# Point mutations in an 82-residue minibinder against a GIY-YIG nuclease family protein

The target is a GIY-YIG nuclease family protein from Desulfatitalea; the sequence shown may be one domain of it. The binder is an 82-residue minibinder. Structures and outcomes alike are computed: they give a prediction model's view of the interface, not a laboratory measurement.

Target sequence: MSKLHDSLPDAKGSYLLILFLPGSRTIQVGRLGPMVFDRGWYVYAGSAFGPGGLAARLGRHLQPLVKAHWHIDHLRTAAKVVAAWMAIGPPVREHDWAAALTEGPEAGTAVRGFGCSDCRCLSHLIHFTRRPGRILLRAKLGFDVVAAPLKEIVKQRPKTPHRAGSSTNV

Starting binder sequence: MPILDKEDFIELRRLFRKYAARLRASPAGDTPKGQRILRQMERILAIDPEDFDRKSAEVNRLYRRFIADNEGDLRAFLALAG

The predicted pose of the binder on its target:
């Protein structure tokens, strides 16, 4: 009954990863080459519309790195994911989110070209010198985002929702 | 909407102090809508962060009301007040 933390979302939607880089680093970011990252807070905007939705995609980002697949995997060699925020909804939102975070008051600074292989955005990774919180994110995005349960996502065992009707009797 | 914790409230106060000051200094602050926004921000700003544990329900109620009244205008308001 209180299946601990079965509340992990498997819905589809968009997410923000908040990462902290404790000191300035030069990091090889795949085909983008060496890039300089200043100390501070980084917000990565992404979407999760594949199988398993938000839970699977966020779980992928939090797993130990074996082989870098995304630009963000390279940054994760030096920066730690400290929070994630989610919203259920259409995929167009991640483009809107990246733009909103770099425009207007309290704007962050875009890491040019990062994460933009599928779109014409300036960047999907935004640097802040102060950690952005939920109040700023709501103000920038125009709607509420909810915290992703990172501890539960890290503890997540392989889920089998396509076999969910199975008689595993737990 | 998530329930605000103390760190959220500290962030809210910082942003509201900045934007209330900007809104008061702009022509938008003299409109009936601007005045309503300022009053709502000022009610939240009047709560001391050291009182958050005692007043968290009031803070959350005031914040939810602020969002409900102003969500459609919030991004435009931020641009105007800046």
């Amino acid at each position: 009954m209180s299946k601990l933390h079965d509340s992990l979302p498997d819905a589809k939607g968009s997410y923000l990863l908040i990462l902290f880089l404790p000191g300035s680093r030069t990091i090889q970011v795949g085909r983008l080459g060496p890039m300089v990252f200043d100390r501070g807070w980084y917000v990565y905007a992404g979407s999760a519309f594949g199988p398993g939705g938000l839970a699977a995609r966020l779980g992928r980002h939090l797993q130990p790195l074996v082989k870098a697949h995304w630009h963000i995997d390279h940054l994760r060699t030096a920066a730690k994911v400290v929070a994630a925020w989610m919203a259920i909804g259409p995929p167009v939102r991640e483009h809107d989110w990246a733009a909103a975070l770099t425009e207007g008051p309290e704007a962050g600074t875009a890491v040019r070209g990062f994460g933009c292989s599928d779109c014409r955005c300036l960047s999907h990774l935004i640097h802040f010198t102060r950690r952005p919180g939920r109040i700023l994110l709501r103000a920038k995005l125009g709607f509420d985002v909810v915290a992703a349960p990172l501890k539960e996502i890290v503890k997540q065992r392989p889920k089998t929702p396509h076999r969910a009707g199975s008689s595993t009797n737990v | 909407m998530p329930i605000l914790d103390k760190e959220d409230f500290i962030e809210l106060r910082r942003l509201f102090r900045k934007y209330a000051a900007r809104l008061r200094a702009s022509p938008a602050g003299d409109t009936p809508k601007g005045q309503r926004i300022l009053r709502q921000m000022e009610r939240i700003l009047a709560i001391d962060p050291e009182d958050f544990d005692r007043k968290s329900a009031e803070v959350n109620r005031l914040y939810r009301r602020f969002i409900a009244d102003n969500e459609g205008d919030l991004r435009a308001f931020l641009a105007l007040a800046g």

The starting design sits against a target helix that includes R134, I135, L136, R138, A139 and K140, and against nearby loops containing E103 to E106, R130, G133 and F143. The surface is mixed: basic side chains, one prominent acid (E106), and nonpolar patches at I135, L136, A139 and F143.

The binder meets it with its N-terminal loop, helix 1 and helix 3. In the loop, P2 touches D144, the backbone of I3 hydrogen-bonds to R134, and L4 packs against I135. On helix 1, D8 pairs with R134, R14 and K18 pair with E106, and the side chain of E11 hydrogen-bonds to the target backbone from G133 to L136. L12 and L15 add nonpolar contact, and Y19 rests on P105. On helix 3, Y63 covers I135, E71 forms a salt bridge with R138, L74 and L78 lie on A139, and the side chain of R75 hydrogen-bonds to the backbone of K140.

Each design below is compared with the baseline, the best design so far.

## 1. E to D at position 11, E to K at position 71

In the baseline, helix 1 residue E11 hydrogen-bonds to the target backbone at G133, R134, I135 and L136, while helix 3 residue E71 forms a salt bridge with R138. The double variant's predicted affinity for the target decreases greatly, and the baseline stands. No reliable placement emerges, so new contacts cannot be read. K71 would put a positive charge near R138, and D11 has a shorter side chain; either could contribute.

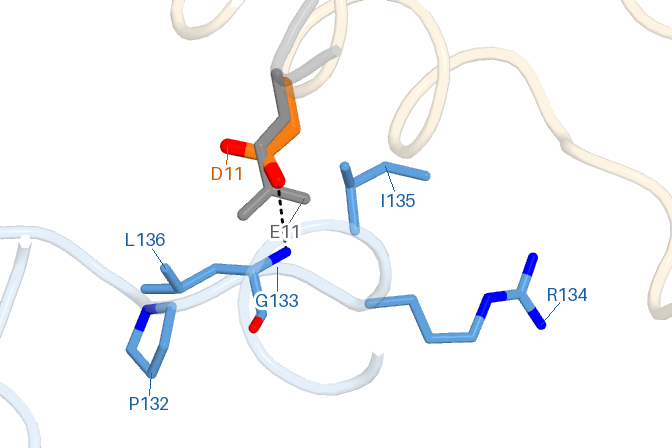
Close-up of E11D, with the old side chain in gray, the new one in orange and target residues P132, G133, R134, I135 and L136 in blue. Only one of the repeated predictions is pictured each time, with dashes for its possible hydrogen bonds; the description keeps to bonds found in a majority of the models.

## 2. Y to F at position 63, E to R at position 71

Both residues are on helix 3: Y63 packs against I135 and E71 pairs with R138. In this variant, predicted recognition of the target is much poorer, and neither mutation is kept. The binder shifts, F63 moves to F143, and R71 finds no steady partner. The hydrogen bond from E11 to G133 and the one from the I3 backbone to R134 also disappear. Losing the attraction between E71 and R138 may contribute, but the two mutations are not separated.

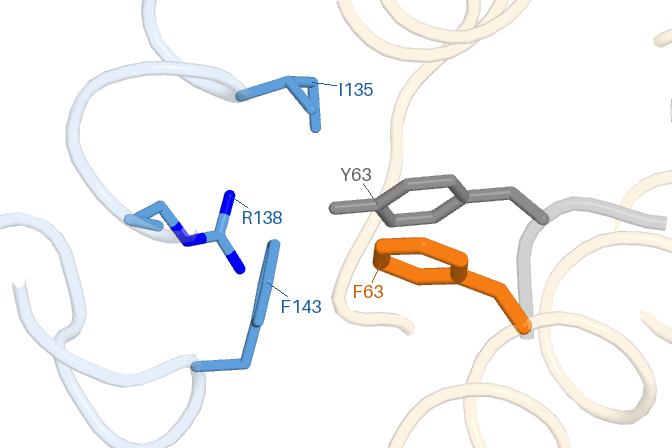
Close-up of Y63F, with target residues I135, R138 and F143.

## 3. E to R at position 71, L to F at position 74

E71 holds its salt bridge with R138, and L74, also on helix 3, packs against A139. It seems that this pair, when placed in the baseline, is favorable to predicted binding, and both mutations are carried forward. R71 has no steady contact, but F74 covers both A139 and F143, and R75 gains a hydrogen bond to the backbone of A139. The larger aromatic side chain probably covers more nonpolar surface, though its share of the gain is not isolated.

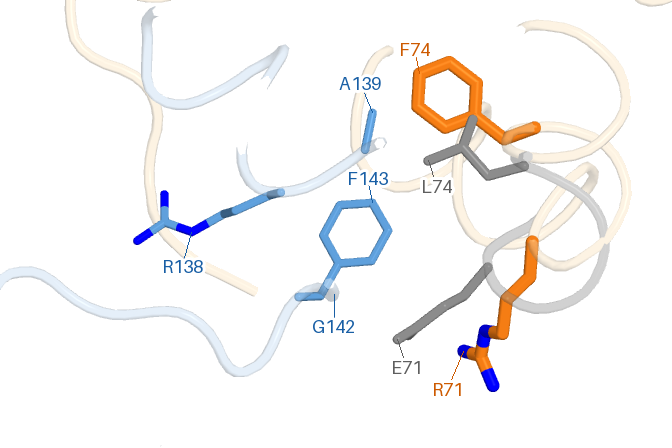
Close-up of L74F and E71R, with target residues R138, A139, G142 and F143.

## 4. R to A at position 71

R71, now part of the baseline, makes no steady contact with the target. Predicted engagement of the target by the alanine variant wanes, and R71 stays. A71 actually gains packing against F143, so the listed contacts do not explain the loss. Alanine does remove a long, positively charged side chain, which may matter in ways the contacts miss.

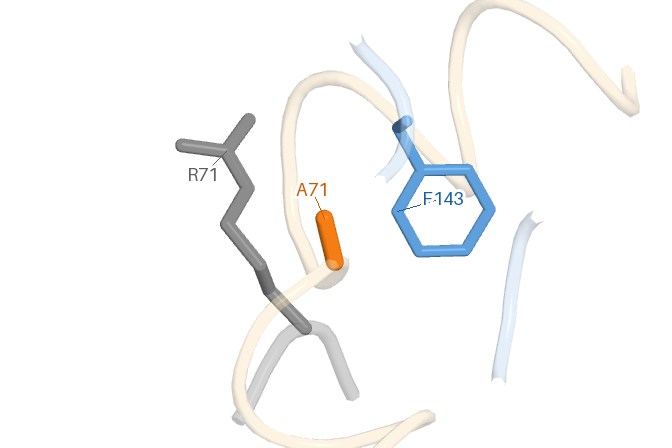
Close-up of R71A, with target residue F143.

## 5. E to S at position 11, L to I at position 78

E11 hydrogen-bonds to the target backbone from G133 to L136, and helix 3 residue L78 packs against P105 and A139. What this pair does, basically, is reduce predicted binding, and by a large margin; the baseline is unchanged. The model finds no dependable pose for either new residue. Serine is shorter than glutamate and uncharged, a plausible source of trouble, but the role of I78 remains unresolved.

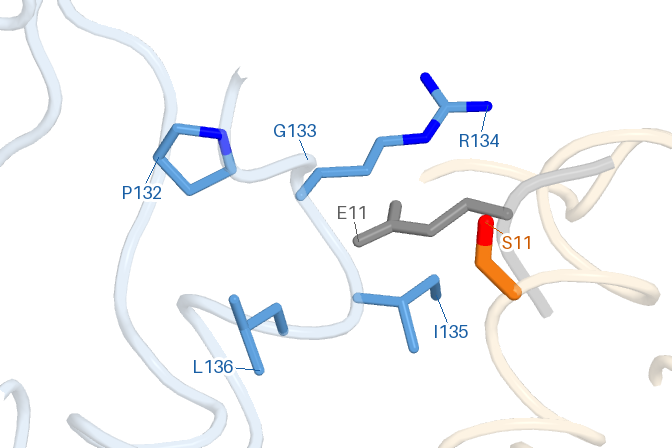
Close-up of E11S, with target residues P132, G133, R134, I135 and L136.

## 6. P to R at position 2, Y to F at position 63

P2, in the N-terminal loop, now packs against R138, and Y63 packs against I135. The double variant is likely to bind the target far less avidly than the baseline, which is retained. Its placement is too uncertain to yield contacts. Arginine at position 2 would bring positive charge toward the basic R134 and R138, so repulsion is a reasonable suspicion, with Y63F a possible contributor.

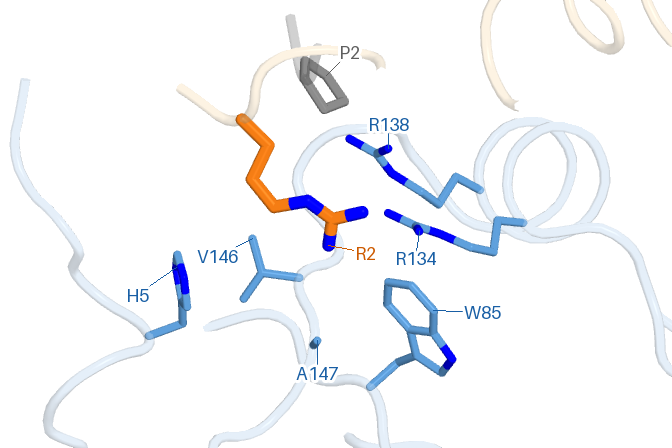
Close-up of P2R, with target residues H5, W85, R134, R138, V146 and A147.

## 7. Y to L at position 19, F to D at position 74

Y19, on helix 1, packs against P105 and E106 and hydrogen-bonds to E106; F74 packs against A139 and F143. The double variant's predicted affinity for the target decreases, and both mutations are dropped. L19 only grazes P105, and D74 has just marginal contact with G142 and F143. Leucine cannot replace the tyrosine hydroxyl, and a charged aspartate suits a nonpolar patch poorly; the two effects cannot be divided.

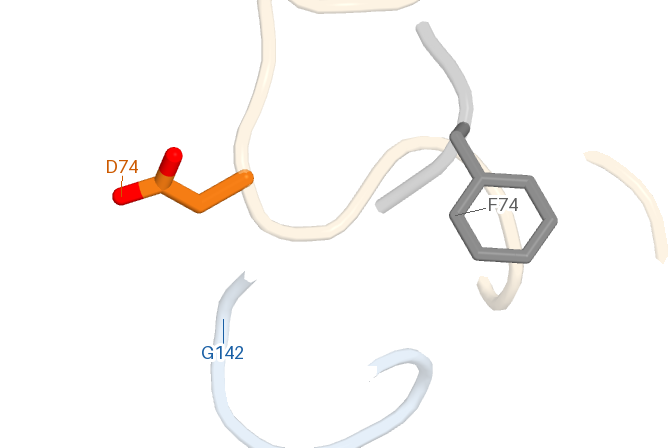
Close-up of F74D, with the old binder laid onto the new pose and target residue G142 drawn.

## 8. K to L at position 18

K18, on helix 1, forms a salt bridge with the target's E106. In the leucine variant, predicted recognition of the target is poorer, and K18 is retained. L18 has no lasting contact, and the binder shifts: P2 leaves R138, while L4 and D8 leave I135. New contacts from M1 and E7 do not compensate. The likely reason is charge, since leucine cannot pair with an acid.

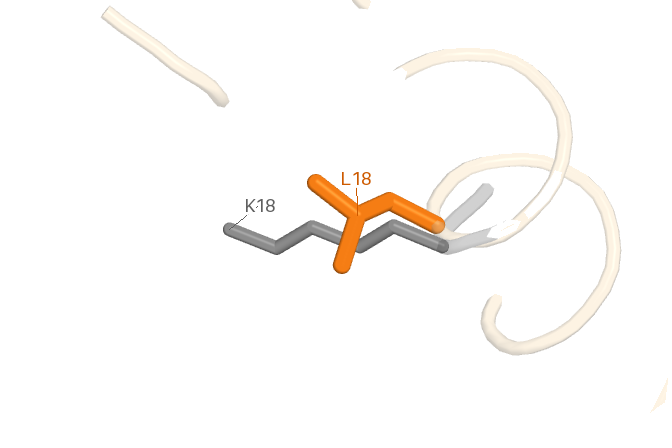
Close-up of K18L, with the old binder laid onto the new pose and no target residue close enough to be drawn.

## 9. E to Q at position 11

This mutation is tested alone. E11 hydrogen-bonds to the target backbone at G133, R134, I135 and L136 and packs against G133 and I135. It seems that glutamine, when placed in the baseline, is strongly unfavorable to predicted binding, so E11 remains. Q11 keeps only its packing against I135; the backbone hydrogen bonds are gone. Because glutamine is similar in size to glutamate, the missing negative charge is the likely cause.

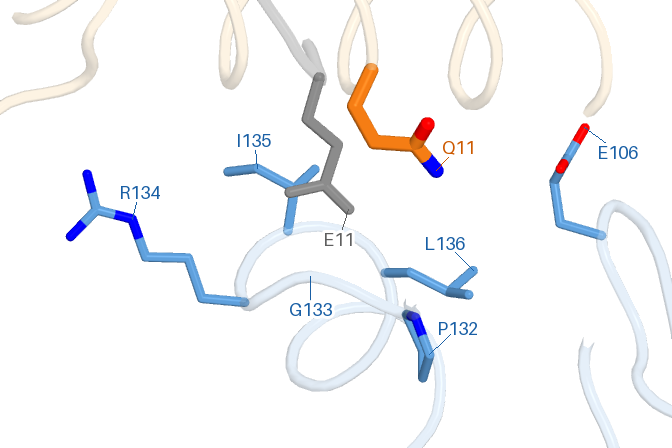
Close-up of E11Q, with target residues E106, P132, G133, R134, I135 and L136.

## 10. L to V at position 15, F to L at position 74

L15, on helix 1, packs against E106, I135 and L136; F74 packs against A139 and F143. Predicted engagement of the target by the double variant persists nearly unchanged, and the baseline keeps L15 and F74. V15 still covers I135 and L136, and L74 still meets F143. Both replacements remain nonpolar, which probably preserves the character of the contact, although opposing effects could also cancel.

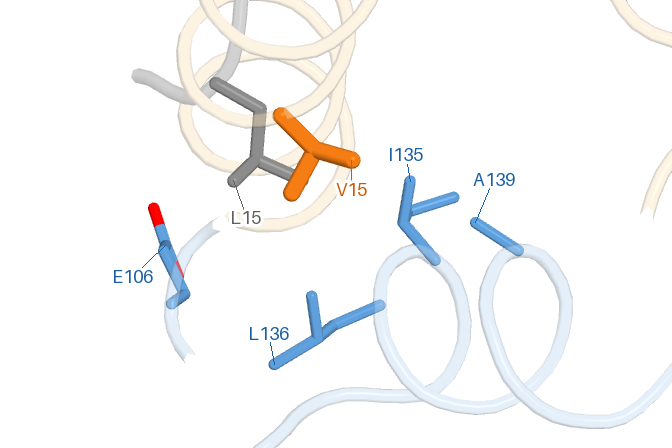
Close-up of L15V, with target residues E106, I135, L136 and A139.

## 11. P to F at position 2, R to N at position 64

P2 packs against R138, whereas R64, on helix 3, has no steady target contact. What this pair does, basically, is boost predicted binding, and both mutations join the baseline. F2 now spans R134, I135 and R138, while N64 touches nothing lasting. The larger aromatic surface of phenylalanine is the likelier contributor, but the pair was not split.

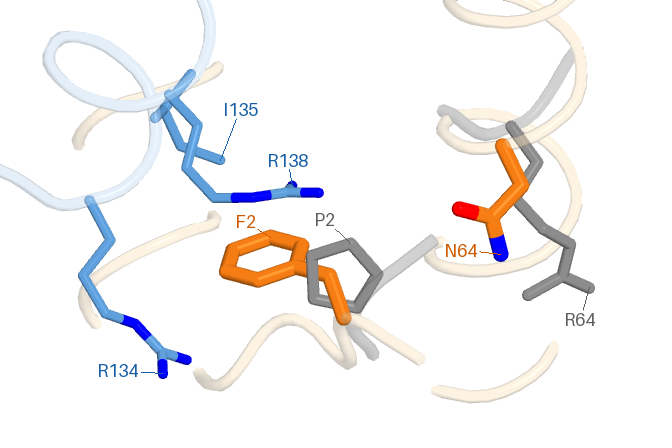
Close-up of P2F and R64N, with target residues R134, I135 and R138.

## 12. L to V at position 78

L78 packs against L136, A139 and K140, and its backbone hydrogen-bonds to K140. The valine variant is likely to bind the target less avidly than the baseline, so L78 stays. V78 retains L136 and A139 but loses both the packing and the hydrogen bond at K140. Valine's smaller side chain probably covers less of the surface.

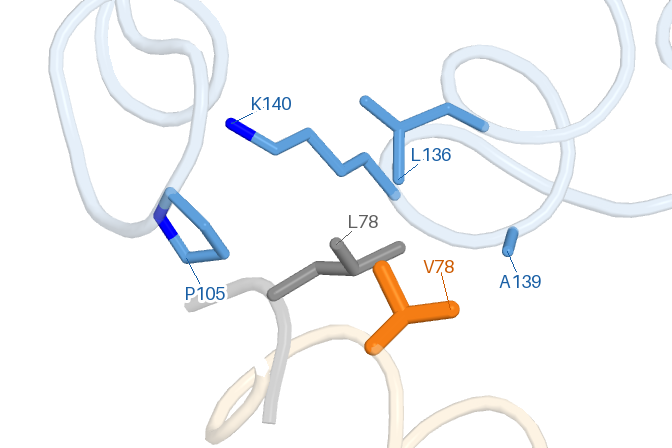
Close-up of L78V, with target residues P105, L136, A139 and K140.

## 13. E to Y at position 11, L to K at position 15

E11 holds the target backbone from G133 to L136, and L15 packs against E106, I135 and L136. The double variant's predicted affinity for the target decreases sharply, and neither mutation is kept. No trustworthy pose results. Tyrosine lacks glutamate's charge, and lysine places a charge where a nonpolar side chain sat; either change could be responsible.

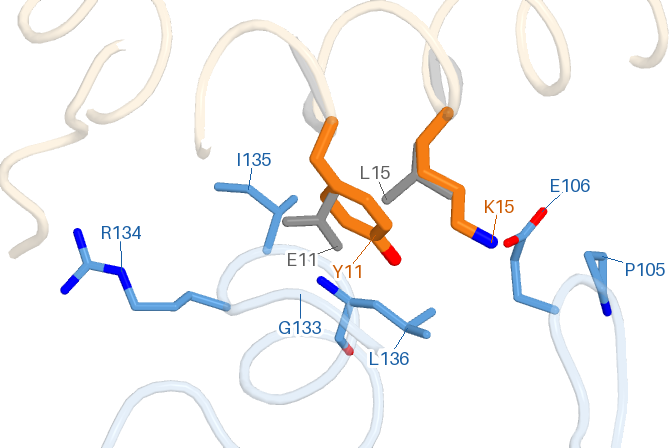
Close-up of E11Y and L15K, with the variant laid onto the earlier design's pose and target residues P105, E106, G133, R134, I135 and L136.

## 14. L to S at position 80

L80, in the C-terminal loop, has only slight contact with G104 and P105. In the serine variant, predicted recognition of the target is better, and S80 enters the baseline. It makes the same slight contacts, so these do not explain the gain. A small polar side chain may simply suit this loosely packed spot better than a greasy one.

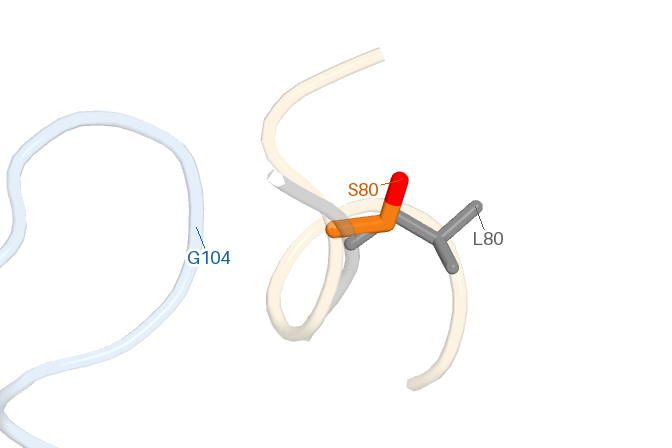
Close-up of L80S, with target residue G104.

## 15. E to P at position 11, Y to A at position 63

E11 hydrogen-bonds to the target backbone from G133 to L136, and Y63 packs against I135. It seems that this pair, when placed in the baseline, is highly unfavorable to predicted binding, and it is set aside. The pose is unreliable. Proline cannot supply glutamate's charged group and tends to disrupt helices, while alanine removes an aromatic ring; their shares are unknown.

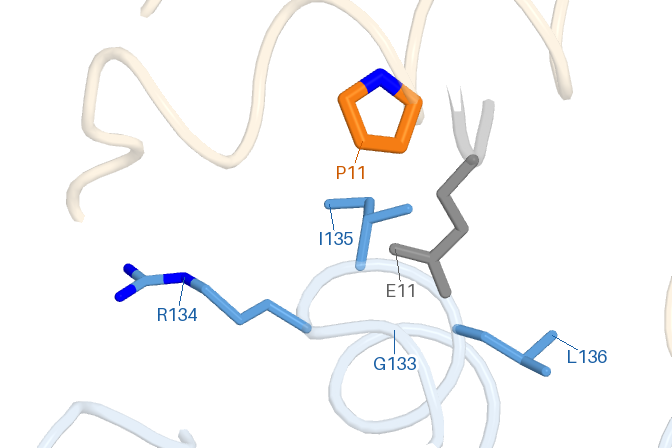
Close-up of E11P, with target residues G133, R134, I135 and L136.

## 16. G to N at position 82

G82, the last residue, has no steady contact with the target. Predicted engagement of the target by the asparagine variant persists essentially unchanged, and the baseline keeps G82. N82 finds no lasting contact either, which is consistent with a position outside the working interface.

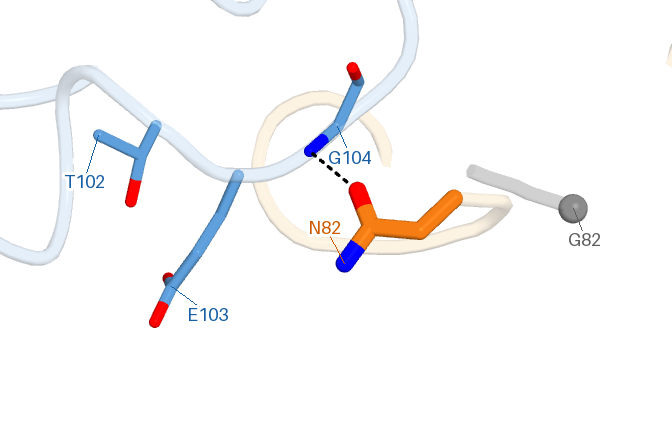
Close-up of G82N, with the old binder laid onto the new pose and target residues T102, E103 and G104.

## 17. D to P at position 5, K to Q at position 18

D5, in the N-terminal loop, forms a salt bridge with R134, and K18 forms one with E106. What this pair does, basically, is reduce predicted binding, and the baseline keeps D5 and K18. P5 scarcely meets R134, while Q18 retains a hydrogen bond to E106. Both mutations remove a charge that faces its opposite, a likely cause, though not a divisible one.

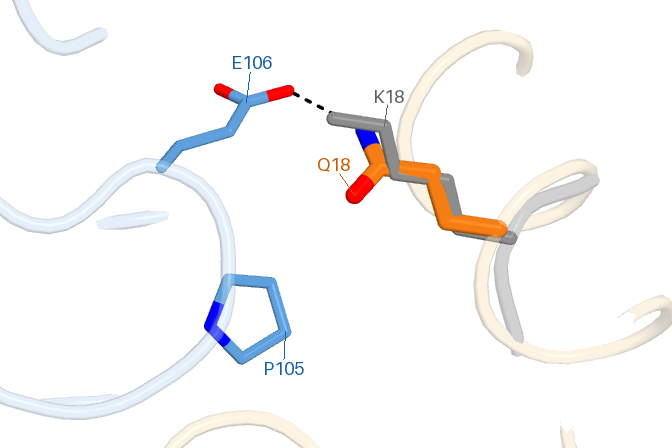
Close-up of K18Q, with target residues P105 and E106.

## The final design

The best design overall is the baseline after design 14. It carries P2F, R64N, E71R, L74F and L80S, and is predicted to bind far better than the starting design.

Final binder sequence: MFILDKEDFIELRRLFRKYAARLRASPAGDTPKGQRILRQMERILAIDPEDFDRKSAEVNRLYNRFIADNRGDFRAFLASAG

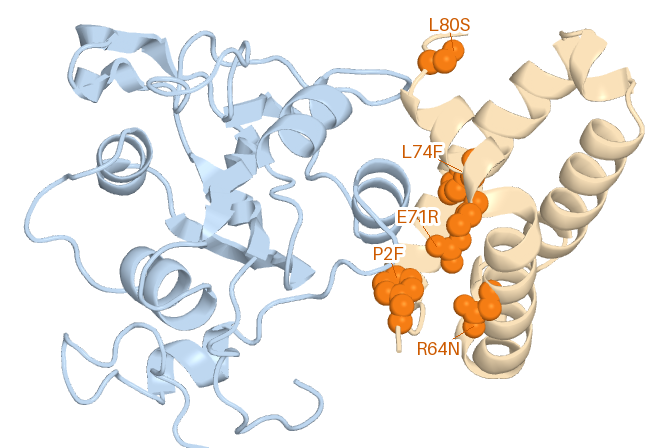
The whole final complex, with the target in pale blue, the binder in pale orange and side chains that differ from the start shown as orange spheres.

## What this target wants from a binder

The predictions favor a glutamate at position 11, facing the target backbone from G133 to L136. All five replacements fare far worse, and glutamine shows this in isolation. They also favor a positive charge at position 18 opposite E106: leucine alone is worse, and glutamine is worse alongside D5P. An acid at position 5 suits R134, though it was tested only in that pair.

Nonpolar side chains belong over I135, L136, A139 and F143. Leucine at position 78 is preferred to valine. Position 74 appears to accept phenylalanine or leucine, and position 15 leucine or valine, but these comparisons were paired. Phenylalanine at position 2 looks useful, also with a partner mutation. Y63 is best left alone for now: every variant changing it fares far worse, yet never by itself.

At position 71, arginine beats alanine for reasons the contacts leave open. Serine helps at position 80, and position 82 seems indifferent. The things to avoid are losing the charge at position 11 or 18 and, more tentatively, placing charge in the nonpolar patches or adding positive charge near R134 and R138.